Redesigning a minibinder against a DUF1311 domain-containing protein

Our target is a DUF1311 domain-containing protein from Gammaproteobacteria.

Here is its sequence: MFIRFKKSSLLCLLAALSLASPLTMAEDMTEDMAEEMAEEMAEEMAEQQHPINKQLDACIDKDSSTAGTIVCYDQAEKRWDNELNTIYKALLSKLNREGKKSLEQSQKQWIKYRDAELKAIRDIYGTMDGTMWNVIAVASAVEIVEDRVLTLKGYLDDLNSN

And here is the minibinder we start from: SKKEKFMEKATKFIGLVPKKVMKRHKKKNRKSPKKNSRLNRKLRERRFKRRLKRKARKMLKEGLKIARKMDD

The two are predicted to dock like this:
């Protein structure tokens, strides 16, 4: 099992399940295969963390105080905002007229959602005692933008894979 | 049916792998010795869990493609 196929690790896994009869695979063999795949996936995820999140972690490692951490998240939010604009434009450029209109309408609704959720996050955490809630609030705000970037990136990747 | 048996096995196996990945990450993350690290560890774990959920969804998508081919 020394050969690794980045894009085919899932296919290798599913192929092995398809070839083995459901009742002849012992639970111990299933655990061993899952442990091997988990090791490979953990290594892959460690190597392929998004650069923005690598920068966020490095920033926090330099100054992990509450104030320092909040600054790191603010920087990450700006980087995710920039990435969102880049991915959105790239996705639009690959869509026909109807796809463009649908995505534009979707993005308008997401912006309304984002603004409402940011207000809710501020109102929920703003009444809580302790500065850790300020960190949780800004981290939650950054995640909203990151999730949208990753969702749109997924659409773009799907389009490019065919 | 073969499709049902395949999906049952695939779901169990795909459920095991993310759990083991999360366990490995939590263990590695706890060995980091930095101050103020409990909150930052929790937030790093939250980000990692979200990435893992996305990866698991991709695994399920690929499983569904295979299952549809079994019907054809």
């Amino acid at each position: 099992m020394f050969i690794r196929f980045k894009k085919s690790s899932l296919l290798c896994l599913l192929a092995a399940l398809s070839l083995a009869s459901p009742l002849t695979m012992a639970e111990d063999m299933t655990e061993d295969m899952a442990e091997e795949m988990a090791e490979e996936m953990a290594e892959e995820m460690a190597e392929q963390q998004h650069p923005i999140n690598k920068q966020l972690d490095a920033c926090i490692d330099k100054d992990s105080s509450t104030a320092g951490t909040i600054v790191c998240y603010d920087q990450a939010e700006k980087r995710w905002d920039n990435e969102l604009n880049t991915i959105y434009k790239a996705l639009l450029s690959k869509l026909n007229r109807e796809g463009k209109k649908s995505l534009e309408q979707s993005q308008k609704q997401w912006i309304k959602y984002r603004d409402a959720e940011l207000k809710a996050i501020r109102d929920i955490y703003g009444t809580m005692d302790g500065t850790m809630w300020n960190v949780i609030a800004v981290a939650s705000a950054v995640e909203i933008v990151e999730d949208r970037v990753l969702t749109l990136k997924g659409y773009l990747d799907d389009l490019n894979s065919n | 049916s073969k499709k049902e048996k395949f999906m049952e096995k695939a779901t169990k196996f795909i459920g095991l792998v993310p759990k083991k990945v999360m366990k490995r990450h939590k263990k590695k993350n706890r060995k980091s010795p930095k101050k103020n690290s409990r909150l930052n560890r929790k937030l790093r774990e939250r980000r990692f869990k979200r990435r893992l959920k996305r990866k698991a969804r991709k695994m399920l998508k690929e499983g569904l493609k295979i299952a549809r081919k079994m019907d054809d």

However plausible they seem, the structures and binding effects we discuss are all computed, not measured.

We begin with the binder replacement I66K, which is predicted to bind about as well as the starting design. I66, in the second helix, rests against the target's L14, whereas lysine finds no lasting partner. That hydrophobic contact appears dispensable. The starting design remains the current lead.

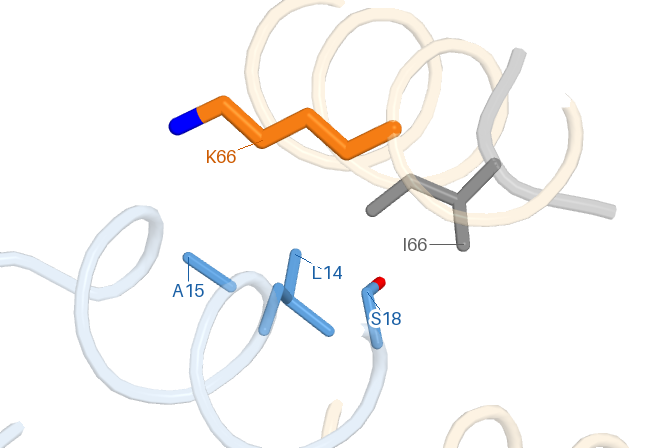
I66K near the target's L14, A15 and S18, with the old side chain gray, the new one orange and target residues blue. Only one of the repeated predictions is pictured each time, with dashes for its possible hydrogen bonds; the description keeps to bonds found in a majority of the models.

With R24F, R46E, R47N and R51S together, predicted affinity falls. The binder gives up salt bridges from R24, R46 and R47 to the target's E35, E143 and D57, respectively, and serine 51 only grazes the target's M45. Removing four positive charges probably suits this acidic surface poorly, though we cannot single one out.

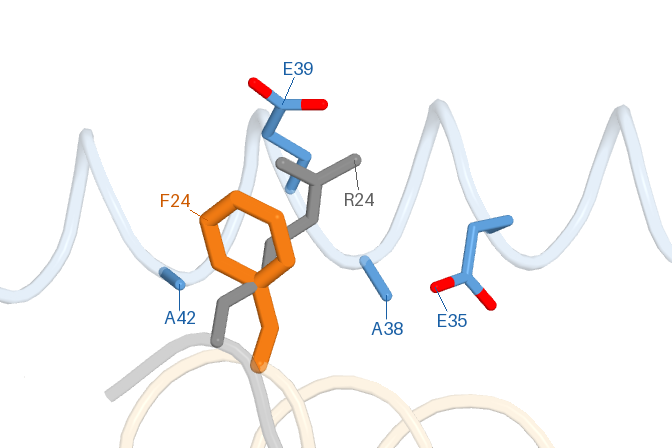
R24F beside the target's E35, A38, E39 and A42.

The sequence containing V17L binds with essentially unchanged tightness in the prediction. Leucine keeps valine's contacts with the target's A34, M37 and A38 and also reaches M41. There seems to be room for the extra carbon but little reward, and we keep valine.

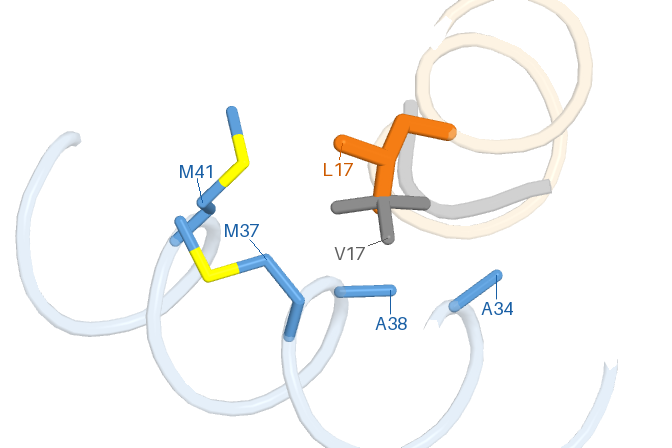
V17L among the target's A34, M37, A38 and M41.

The candidate with F13Y, R46L, L52F and G63V is expected to engage the target less strongly than the current lead. The binder shifts position. Tyrosine 13 loses phenylalanine's contacts with the target's L13, L17 and M33, and leucine 46 cannot make arginine's polar bonds to the target's S140 and E143. Added packing at binder positions 52 and 63 apparently fails to compensate.

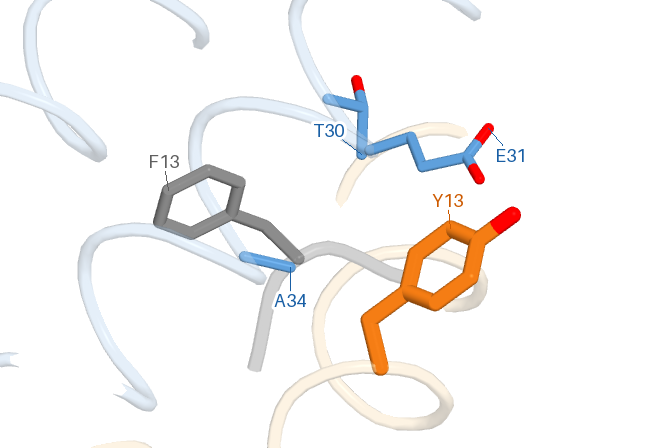
F13Y near the target's T30, E31 and A34, with the old binder laid onto the new pose.

Now combine F13Y with L39F, L43Q and R54H, and the variant is predicted to bind worse. Tyrosine again leaves phenylalanine's hydrophobic patch, perhaps because its hydroxyl is costly to bury. Glutamine 43 only brushes the target's Y73 and A139, where leucine was packed, and histidine 54 lacks arginine's hydrogen bonds to the target's T151 and D147 backbone. Any of these could contribute.

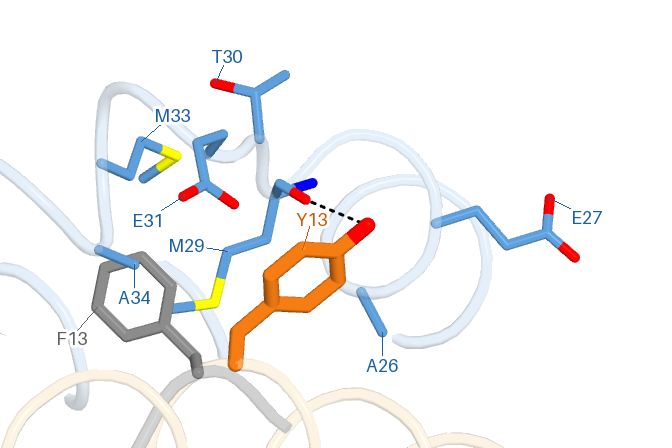
F13Y with the target's M29, T30, M33 and A34.

For K12A, R44K, L52R and R54M, computed affinity falls sharply. No reliable bound structure emerges, so we can reason only from the old contacts. K12 pairs with the target's E27, R44 with its D57 and D61, and R54 hydrogen-bonds to its D147 and T151. L52 lies against the target's M41 and M45, where a charge may be unwelcome.

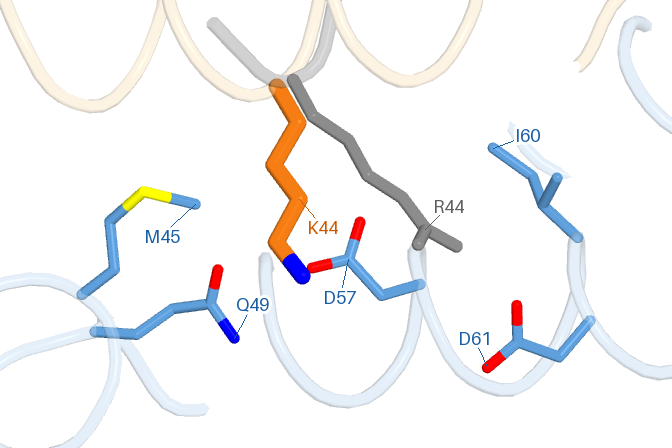
R44K near the target's D57, I60 and D61.

The sequence containing L43V, R46W, R54D and K58N is modelled as binding far more loosely. Again, its placement is uncertain. Plausibly, losing R46 removes a salt bridge to the target's E143, aspartate 54 repels the target's D147, and valine 43 is too short to take over leucine's packing.

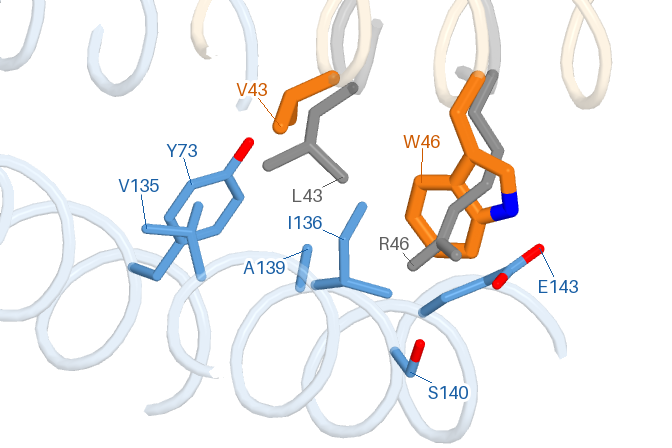
R46W and L43V near the target's Y73, A139, S140 and E143.

With R24K and E62A, the binder is predicted to engage about as strongly as the current lead. Lysine preserves the salt bridge to the target's E35 and lies along its A38, E39 and A42, while E62 has hardly any contact to lose. We stay with the starting design.

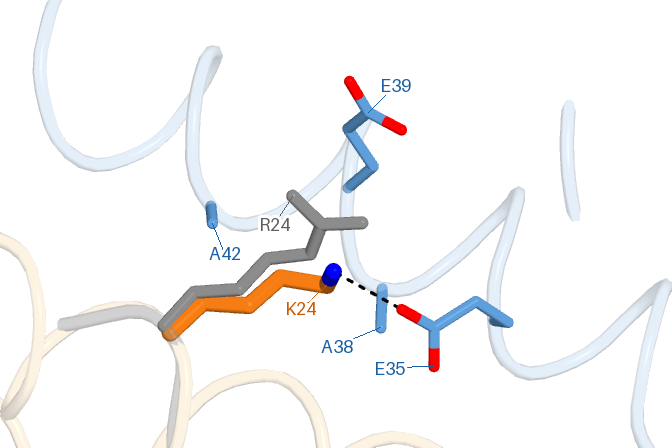
R24K beside the target's E35, A38, E39 and A42.

The N40H and R51Q variant is predicted to bind better. Where asparagine 40 scarcely reaches the target, histidine settles against its I60 and T69 and hydrogen-bonds to T69 and the S64 backbone. Glutamine 51, meanwhile, gives up arginine's hold on the target's M45 and Q49. A ring that both packs and hydrogen-bonds is an attractive explanation, but neither replacement is tested alone. Both enter the current lead.

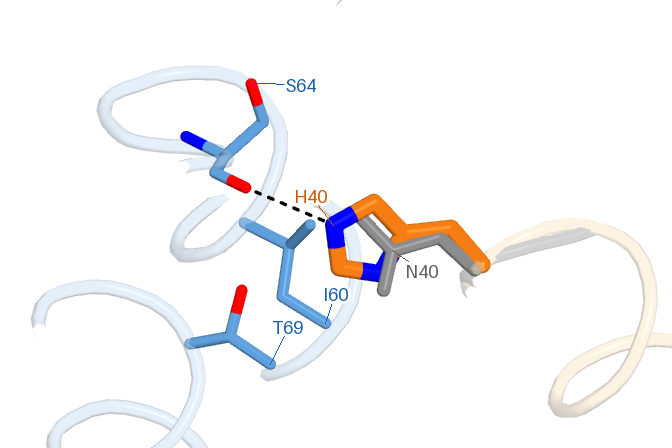
N40H among the target's I60, S64 and T69.

For R47H, predicted affinity falls relative to this new lead. Histidine still touches the target's N53, but loses arginine's hydrogen bond to Q49 and salt bridge with D57. Since this is a single replacement, we have good grounds to infer that length and positive charge matter here. Arginine stays.

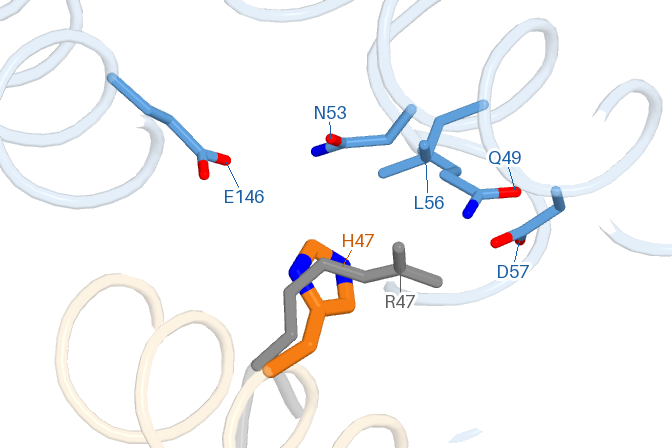
R47H near the target's Q49, N53 and D57.

The sequence containing L16V, K35D, L43V and R50K is expected to bind much more loosely. We have no trustworthy complex to inspect. In the current lead, R50 bridges the target's E143, E146 and D147, a cluster that lysine may span less well. The candidate also shortens two contacting leucines and reverses a loop charge, so the cause remains open.

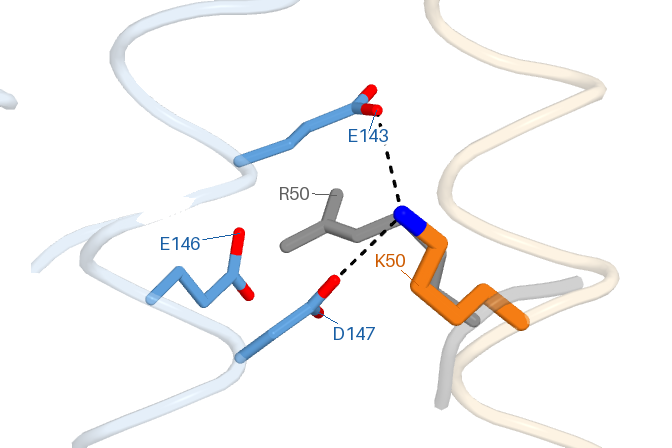
R50K with the target's E143, E146 and D147.

The P18A variant engages the target more strongly than the current lead, according to the prediction. Neither residue makes a persistent contact with the target, so the contacts do not explain the gain. Position 18 lies within the binder's first helix, and alanine may steady a helix that proline disrupts. We carry P18A forward.

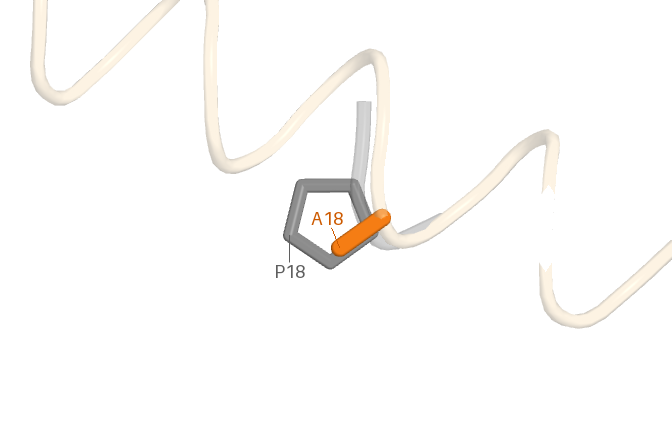
P18A in the binder, with no target residue close enough to draw.

The V21A and P33K variant is predicted to bind about as well as the current lead. Alanine 21 keeps the target's A38 but loses its M41 and A42, while loop position 33 has no steady partner either way. The lost packing seems tolerable in this pairing. We adopt neither replacement.

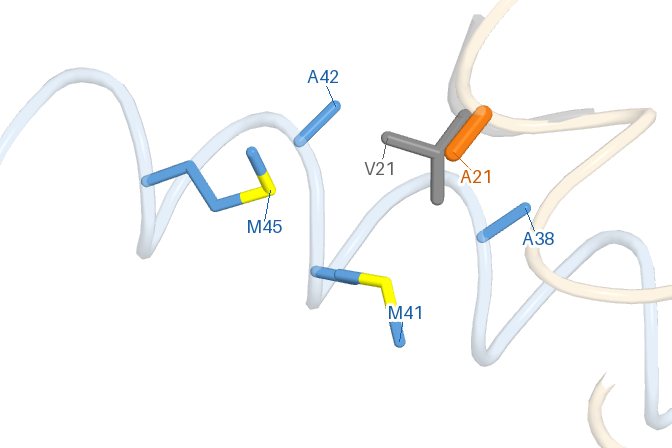
V21A beside the target's A38, M41 and A42.

With F13V, L16Y, V17F and R47H, computed affinity falls. Valine 13 gives up phenylalanine's broad contact with the target's T30, M33, A34 and M37, and tyrosine 16 only skims its A34, although phenylalanine 17 finds new neighbors. Histidine 47 again loses the target's Q49 and D57. Because R47H is already unfavorable alone, we cannot tell what the others cost.

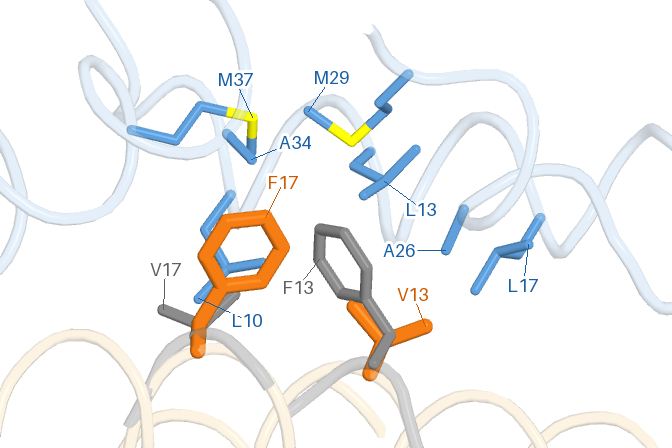
V17F and F13V near the target's L10, L13, L17, M29, A34 and M37.

The sequence containing R24I, E62Q, G63A and I66K is predicted to bind more tightly. Isoleucine 24 trades salt bridges with the target's E35 and E39 for packing along its A38, E39 and A42. The other three new residues make no sustained contact. A hydrophobic side chain may suit those target alanines, and replacing glycine may firm up the binder's second helix. Only I66K has been tried alone, with little effect, so we cannot assign the credit. All four join the current lead.

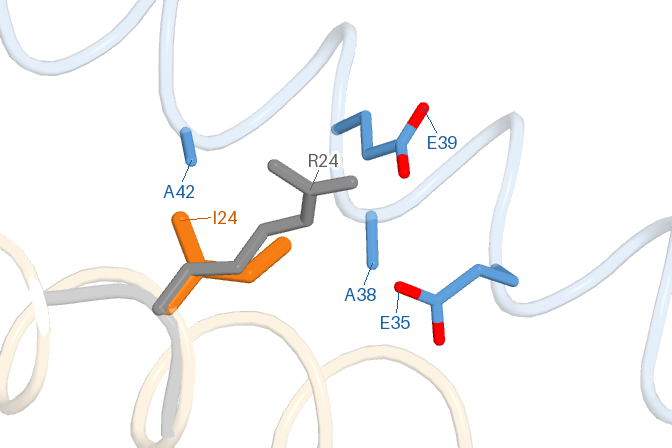
R24I beside the target's E35, A38, E39 and A42.

The N29L variant is expected to engage the target about as strongly as the current lead. Neither side chain at this loop position holds on to the target. Elsewhere, the binder's R44 regains a salt bridge to the target's D57 while the loop loses some hydrogen bonds, perhaps an even exchange. We keep asparagine.

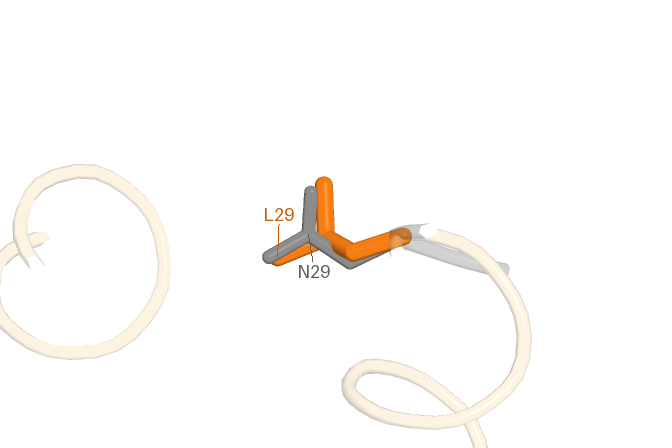
N29L in the binder, with no target residue close enough to draw.

Our best design therefore carries P18A, R24I, N40H, R51Q, E62Q, G63A and I66K. It is predicted to bind far better than the start, with a confidently modelled interface.

Here is its sequence: SKKEKFMEKATKFIGLVAKKVMKIHKKKNRKSPKKNSRLHRKLRERRFKRQLKRKARKMLKQALKKARKMDD

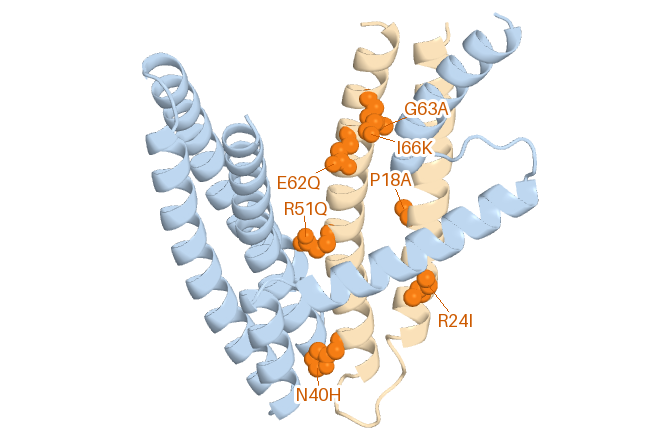
The whole final complex, with the target pale blue, the binder pale orange and side chains that differ from the start as orange spheres.

So what does this target want? The predictions favor a hydrophobic face on the binder's first helix, with F13, L16, V17, V21 and I24 lying along the target's alanine- and methionine-rich stretch from T30 to A42. On the second helix, they favor L39 against the target's M132, V135 and I136, L43 against its Y73 and A139, and nonpolar F48 and L52 against its M45. Histidine at binder position 40, introduced alongside Q51, offers both packing and a hydrogen bond to the target's T69.

The predictions also favor long, positive side chains facing the target's acidic patches: R46 at its E143, R47 at its D57, R50 at its E143, E146 and D147, and R54 at its D147 backbone and T151. The evidence is cleanest for R47, and arginines 24 and 51 prove replaceable. Avoid removing the other four, or putting proline back in the first helix. Be wary, too, of a smaller or more polar residue at binder position 13 or 43, though that warning comes only from combined replacements.